The target is a Rieske domain-containing protein from Desulfobulbales: MSTKFSRRSLLAWLGGLALALPLFRFIGFKVPRKPIYIEIHKSAPTNGVIVNSNFILFDKDDSCWALSRKCTHLGCKLNYLEEMDILECPCHQSKFNSTTGAVIEGPAKKPLQFYTVEKRDNDPLYVVTI

The starting nanobody, numbered sequentially along its chain: QVQLQESGGGLVQAGGSLRLSCAASGRIPSNLIVGWFRQAPGKEREFVAAVLRNSPHTYYADSVKGRFTISRDNAKNTVFLQMNSLKPEDTAVYYCAGKRPGGGIVEAENYDYWGKGTQVTVSS

Co-folded model of the target and the binder:
């Protein structure tokens, strides 16, 4: 006795899958977050560092980058410690490298987020995308 | 504008050691980040270790921590990867890569300068 999965049953499964596939795409689709542009109308001081409420911008050695001030442990706002050239969380003293955003010392385990920086010849002198 | 050249690859027995070198030339930024990546056949390129030119901090993938040591000689513009306690799963083409600040250090797509790679084969 041959119990054949009928072509009708196979077509029903394929039909069900065909209806489900578009739904899975919509369920998994995320609306892109609108970028926020922060204009900076001043040049960096001698130390090459501009502190903003959301980020710290570095303009050093022909390189320009910005790191989020949000600690990856619990979200406390990071301070820049100039003499050590690190970002430090005041809540639990996680430490982050100012060039790479990488964790130097926990309890944080994940690196800091970078923001895109556009350096310009004319005002606004920097545009940071967060 | 930065050229990277790896050397030191080869065949070594499991448990053995190998030292890779990455010589940098051209216009080398003072803040250059140099990383090592490896690619085994059929696998994606994965991060191994990184060091900054102007900082003592070093970074390692969990899979190599305690066995590999990255170091640098800025006078010679050379970065080294000392690989100890080698295992067959360390077999791969090892690439030296360089980047400027402005992105994470473990993602290969953030690196702008690449060497040609050097084969490391660890026999059981």
């Amino acid at each position: 006795m041959s119990t054949k999965f009928s072509r009708r049953s196979l077509l029903a499964w394929l039909g069900g899958l065909a209806l489900a596939l578009p739904l899975f795409r919509f369920i998994g689709f995320k609306v892109p977050r609108k970028p926020i542009y922060i204009e900076i109308h001043k040049s960096a001081p001698t130390n090459g560092v501009i502190v903003n409420s959301n980020f710290i911008l570095f303009d050093k050695d022909d390189s320009c980058w910005a790191l989020s001030r949000k600690c990856t442990h619990l979200g406390c706002k990071l301070n820049y410690l100039e003499e050590m050239d690190i970002l430090e969380c005041p809540c639990h003293q996680s430490k982050f490298n100012s060039t790479t955003g990488a964790v130097i010392e926990g309890p944080a385990k994940k690196p800091l987020q970078f923001y895109t920086v556009e350096k310009r010849d004319n005002d606004p002198l920097y545009v940071v995308t967060i | 504008q930065v050229q990277l050249q790896e050397s030191g690859g080869g065949l070594v027995q499991a448990g053995g050691s190998l030292r890779l070198s990455c010589a940098a030339s051209g216009r080398i930024p003072s803040n250059l980040i140099v990383g090592w990546f490896r690619q085994a056949p059929g696998k994606e390129r994965e991060f191994v270790a990184a060091v900054l030119r102007n900082s003592p901090h070093t970074y390692y993938a969990d899979s190599v921590k305690g066995r590999f040591t990255i170091s640098r000689d800025n006078a010679k513009n050379t970065v080294f990867l000392q690989m100890n306690s080698l295992k067959p799963e360390d077999t791969a083409v090892y690439y030296c890569a360089g980047k400027r600040p402005g992105g994470g250090i473990v993602e290969a797509e953030n690196y702008d300068y690449w060497g040609k790679g050097t084969q490391v084969t660890v026999s059981s």

All structures and binding changes described here are computational predictions, not experimental observations.

## Candidate 1: His57 to Val

The binder's His57, in CDR2, rested against the target's Ile104. With Val in its place, predicted affinity was much lower, and the starting design remained the reference. The model could not place the variant confidently. Val may be too short to reach Ile104 as the histidine ring did.

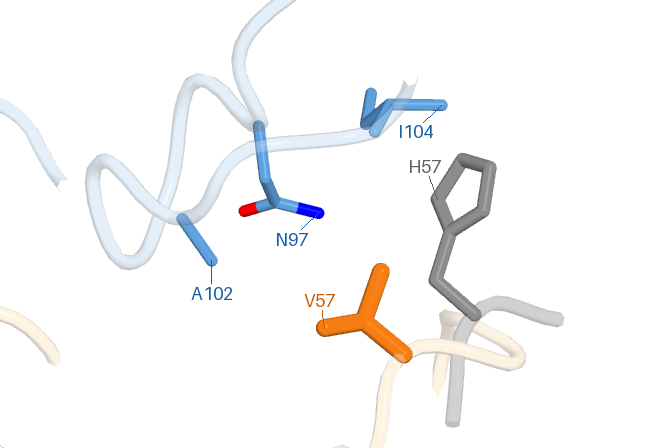
His57 to Val near target Asn97, Ala102 and Ile104, with the old side chain gray, the new one orange and target residues blue. These views use one predicted model apiece and draw its polar contacts as dashes; the discussion ignores those that don't recur across predictions.

## Candidate 2: Ile105 to Thr

In CDR3, Ile105 packed against the target's Thr100. Swapping it for Thr gave far lower predicted affinity. No reliable pose emerged, suggesting that a smaller, more polar side chain could not replace this hydrophobic contact.

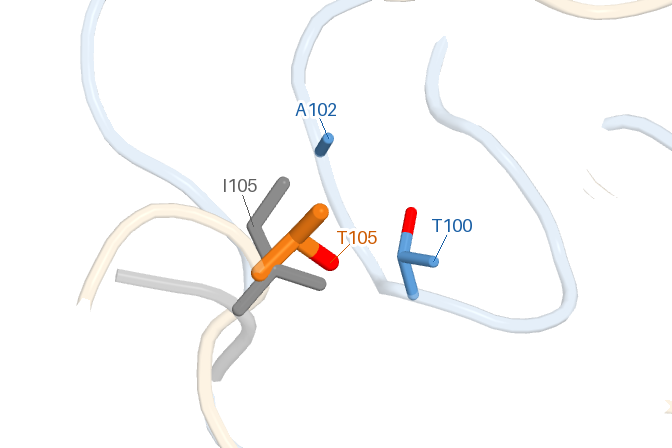
Ile105 to Thr beside target Thr100 and Ala102.

## Candidate 3: Gly102 to Leu

Gly102, also in CDR3, only grazed the target's Trp65 and Phe114. Predicted affinity was sharply lower with Leu, and the binding pose became uncertain. Those aromatic neighbors might seem to invite a hydrophobic partner, but the loop may need glycine's small size or backbone freedom.

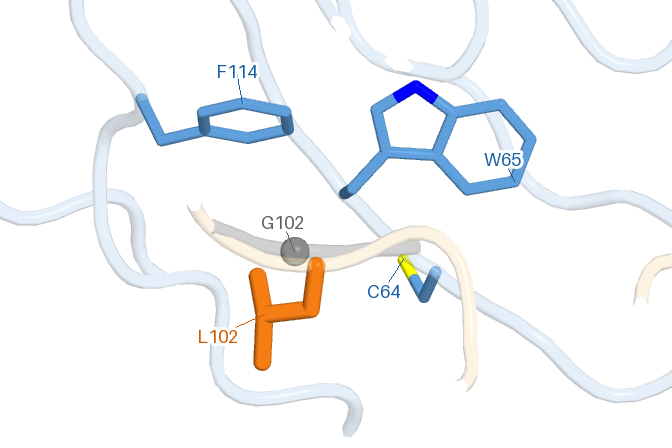
Gly102 to Leu, overlaid on the earlier pose, with target Cys64, Trp65 and Phe114.

## Candidate 4: Leu52 to Ala

Leu52 in CDR2 lay against the target's Thr99 and Thr100. Trimming it to Ala made predicted affinity much higher, and this candidate became the reference.

Ala52 hardly touched either threonine, but its neighbors gained contacts. The binder's Ile33 packed on target Thr99, while its Asn54 and Ser55 formed hydrogen bonds to target Thr99 and Asn97, respectively. Leu had probably been keeping the surrounding loops from settling onto the surface.

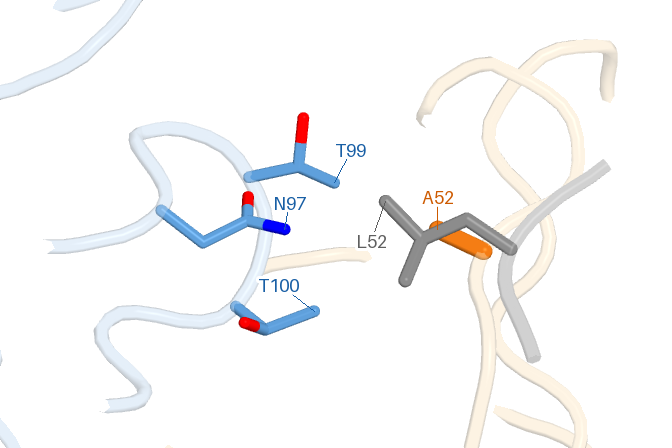
Leu52 to Ala with target Asn97, Thr99 and Thr100.

## Candidate 5: Pro101 to Trp

Pro101 in CDR3 sat against the target's Trp65 and Thr99. The swap to Trp left predicted affinity far lower, with no dependable pose. The large indole may not fit where the compact proline ring did, and the loop would also lose proline's rigidity.

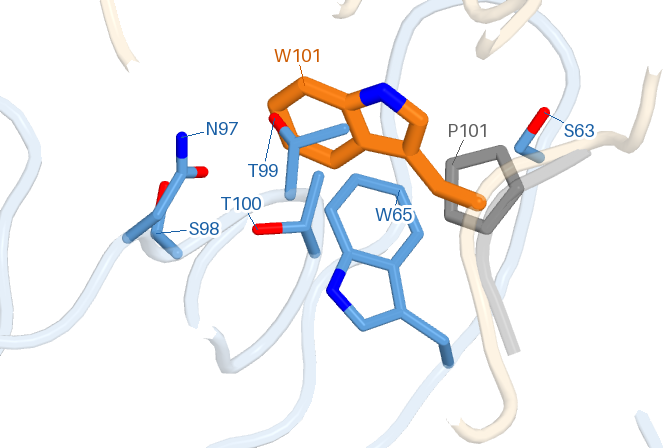
Pro101 to Trp, overlaid on the earlier pose, with target residues including Ser63, Trp65 and Thr99.

## Candidate 6: Gly102 to Trp

This candidate put Trp at the binder's Gly102, which still just brushed target Trp65 and Phe114. Predicted affinity was much lower. As with Leu, the model found no convincing pose, consistent with a position that has little room for bulk.

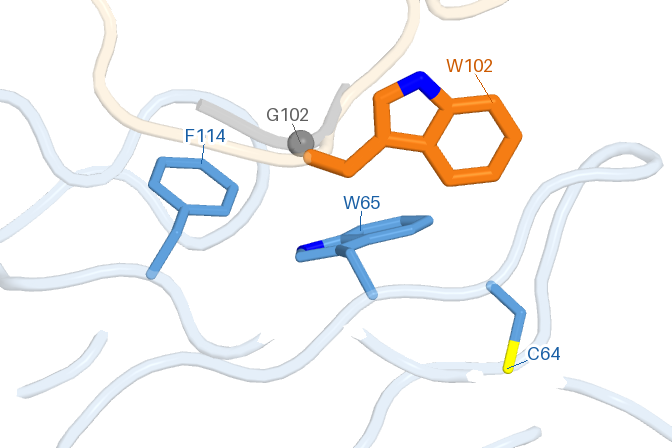
Gly102 to Trp near target Cys64, Trp65 and Phe114.

## Candidate 7: Tyr59 to Met

In the reference, Tyr59 of CDR2 packed on the target's Ala102. Met brought a far lower predicted affinity and an unresolved pose. A flexible chain is probably a poor substitute for the flat ring, and it lacks the hydroxyl with which Tyr could hydrogen-bond to target Asn97 and Thr100, as in the starting design.

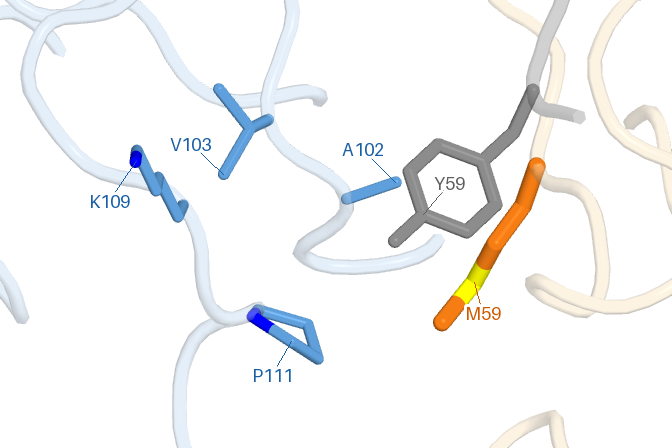
Tyr59 to Met with target Ala102, Val103, Lys109 and Pro111.

## Candidate 8: Asn31 to His

Asn31 in CDR1 made a hydrogen bond to the target's Ser63. With His there, predicted affinity was much higher, and the swap joined Ala52 in a new reference.

His31 packed against target Lys60, Trp65 and Thr99. The binder's Pro101 regained a contact with target Ser63, although its Arg100 lost a hydrogen bond to that serine. The ring's broader packing apparently outweighed the polar contacts given up.

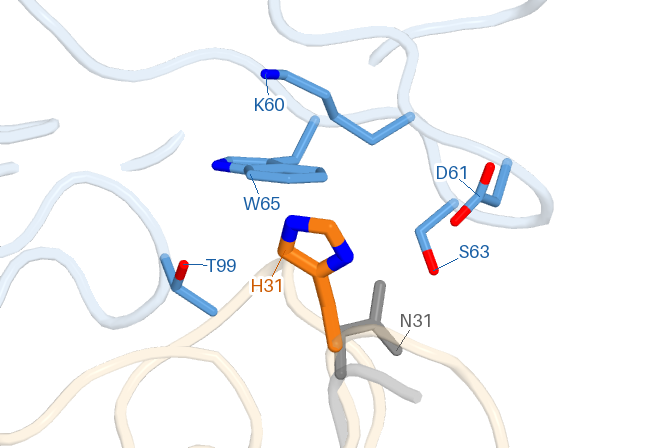
Asn31 to His among target Lys60, Asp61, Ser63, Trp65 and Thr99.

## Candidate 9: Gly103 to Ile

Gly103 in CDR3 made only glancing contact with the target's Thr100 and Phe114. Predicted affinity came out far lower for Ile, and the complex could not be modelled with confidence. Branching close to the backbone may suit this stretch of loop poorly.

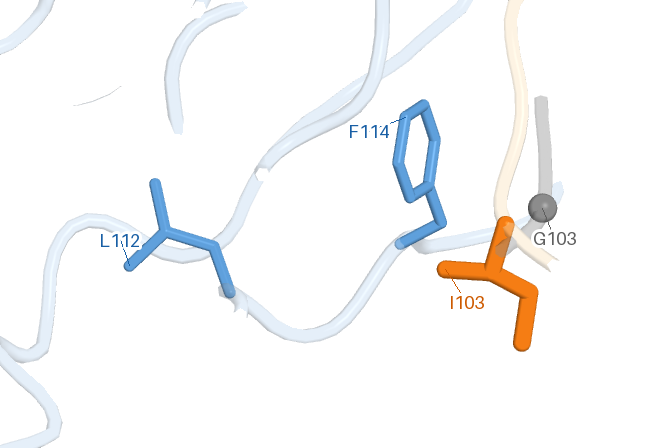
Gly103 to Ile near target Leu112 and Phe114.

## Candidate 10: Gly103 to Tyr

The same binder glycine, lightly touching target Thr100 and Phe114, was next swapped for Tyr. Predicted affinity was much lower. Yet Tyr103 packed on Phe114 and hydrogen-bonded to its backbone. These contacts do not explain the loss, though accommodating the ring may have strained the loop.

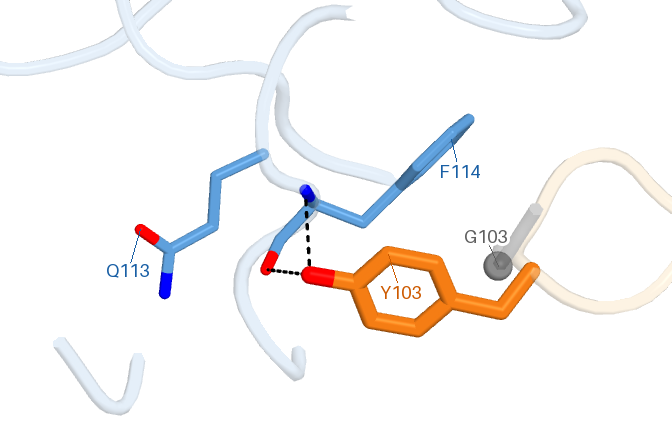
Gly103 to Tyr with target Gln113 and Phe114.

## Candidate 11: Gly103 to Arg

Arg was then tried at the binder's Gly103, at the fringe of target Thr100 and Phe114. Predicted affinity was essentially unchanged, and the reference kept its glycine. Arg103 only skimmed Phe114, while the binder's Arg100 gained a salt bridge to target Asp62. A long, flexible side chain can perhaps bend toward solvent more easily than Ile or Tyr.

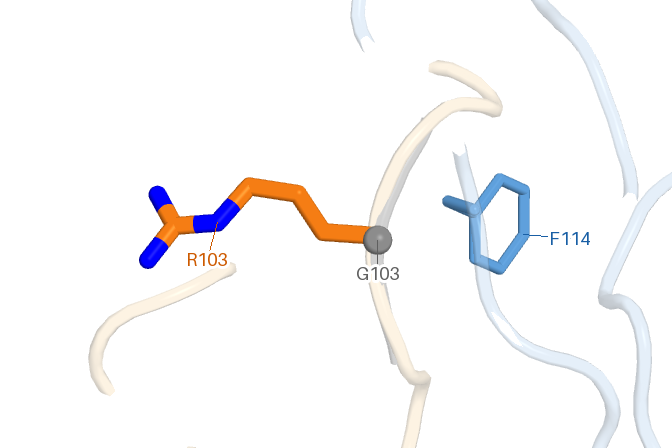
Gly103 to Arg beside target Phe114.

## Candidate 12: Pro101 to Trp

This swap returned on the reference containing His31, where the binder's Pro101 touched target Ser63 as well as Trp65 and Thr99. Again predicted affinity was far lower and the pose uncertain. His31 had apparently done nothing to make room for an indole.

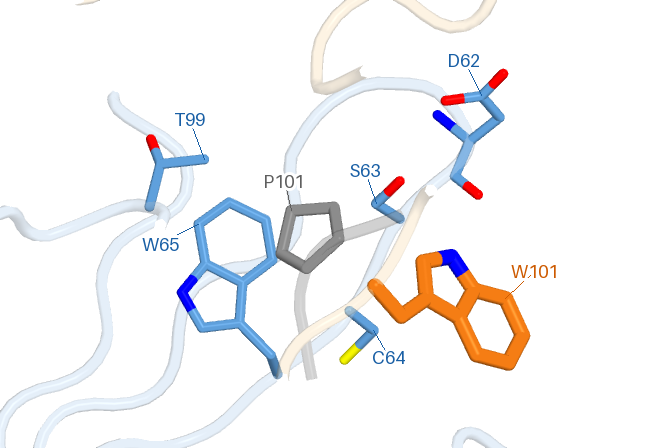
Pro101 to Trp, overlaid on the earlier pose, with target Asp62, Ser63, Cys64, Trp65 and Thr99.

## Candidate 13: Lys99 to Met

The binder's Lys99, in CDR3, had no consistent contact with the target. Met gave a higher predicted affinity and was carried into the reference alongside His31 and Ala52.

Met99 made no lasting contact either, but neighboring Arg100 formed a salt bridge with target Asp62. Removing the adjacent positive charge may have helped position the arginine. That bridge also appeared with Arg103 without a net gain, so it may be only part of the explanation.

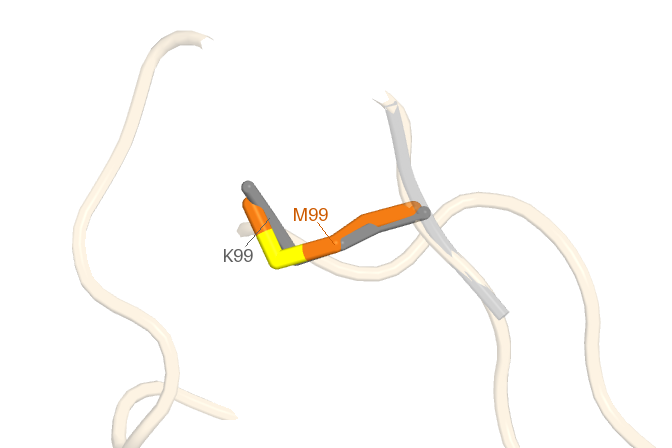
Lys99 to Met, with no target residue close enough to be drawn.

## Candidate 14: Ser55 to Asp

Ser55 in CDR2 was hydrogen-bonded to the target's Asn97. Swapping it for Asp resulted in much lower predicted affinity. That bond survived, and the binder's Ser30 gained packing on target Asp61, but its Asn54 lost both a hydrogen bond and packing with target Thr99. The larger, charged side chain probably displaced its neighbor.

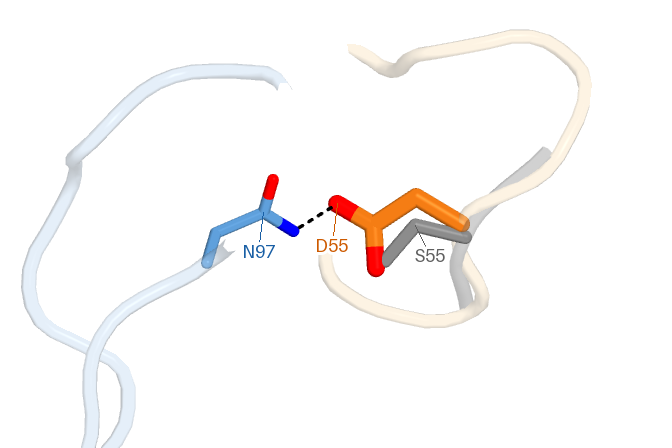
Ser55 to Asp beside target Asn97.

## Candidate 15: Gly102 to Leu

Leu was retried at the binder's Gly102, still in faint contact with target Trp65 and Phe114. Predicted affinity was far lower. This time a pose was obtained, in which Leu102 merely grazed target Cys64, Trp65 and Phe114, and the binder's Arg100 lost its salt bridge to target Asp62. The added bulk seems to have disturbed the loop for little packing in return.

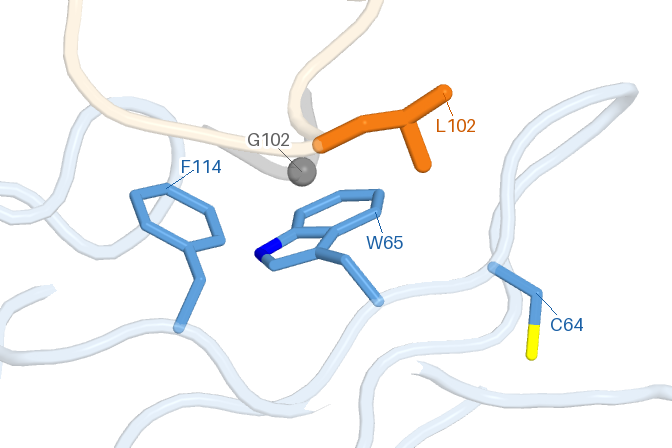
Gly102 to Leu with target Cys64, Trp65 and Phe114.

## Candidate 16: Pro101 to Asn

Here Asn replaced the binder's Pro101, which nestled against target Ser63, Trp65 and Thr99. Predicted affinity was much lower, with no trustworthy pose. Since both a small polar residue and a large aromatic one fared badly, proline's shape and backbone constraint probably matter more than size alone.

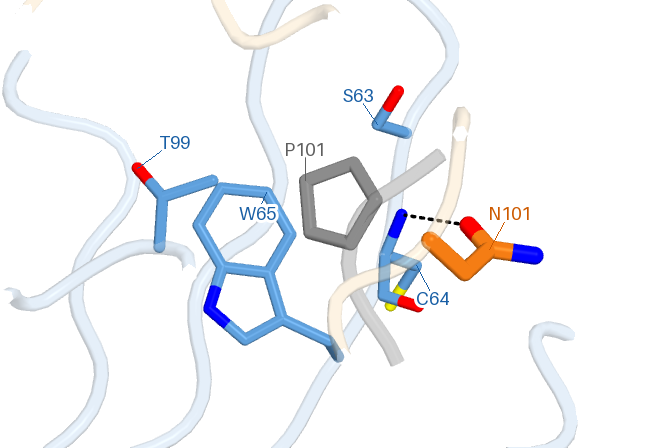
Pro101 to Asn near target Ser63, Cys64, Trp65 and Thr99.

## What this target wants

The best design was candidate 13, combining Asn31 to His, Leu52 to Ala and Lys99 to Met. It had a confidently modelled interface and much higher predicted affinity than the start.

Its sequence: QVQLQESGGGLVQAGGSLRLSCAASGRIPSHLIVGWFRQAPGKEREFVAAVARNSPHTYYADSVKGRFTISRDNAKNTVFLQMNSLKPEDTAVYYCAGMRPGGGIVEAENYDYWGKGTQVTVSS

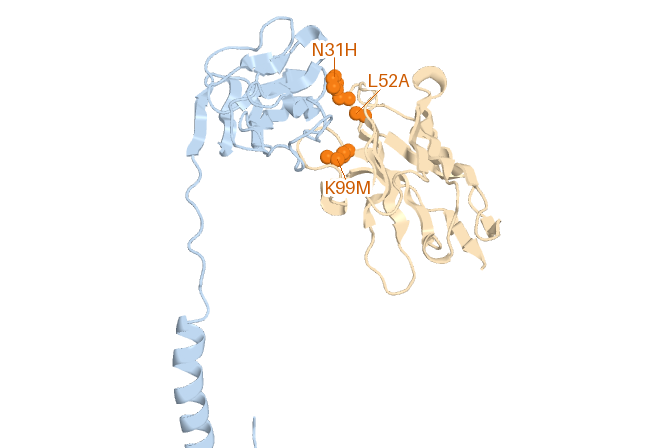
The final complex, with the target pale blue, the binder pale orange and the changed side chains as orange spheres.

The predictions favor a close fit around the target's Trp65, Asn97, Thr99 and Thr100. In CDR1, that means a His31 ring against target Lys60, Trp65 and Thr99, with Ile33 covering both threonines and Ser30 hydrogen-bonding to target Asp61. In CDR2, a small residue at 52 appears to let Asn54 and Ser55 reach target Thr99 and Asn97, while the rings of His57 and Tyr59 cover target Ile104 and Ala102.

In CDR3, they favor uncharged Met99, Arg100 paired with target Asp62, rigid Pro101 against target Trp65 and hydrophobic Ile105 on target Thr100. On the binder, they argue against bulk at 52 or 102, Asp at 55, Ile or Tyr at 103, and the replacements tried at 57, 59, 101 and 105.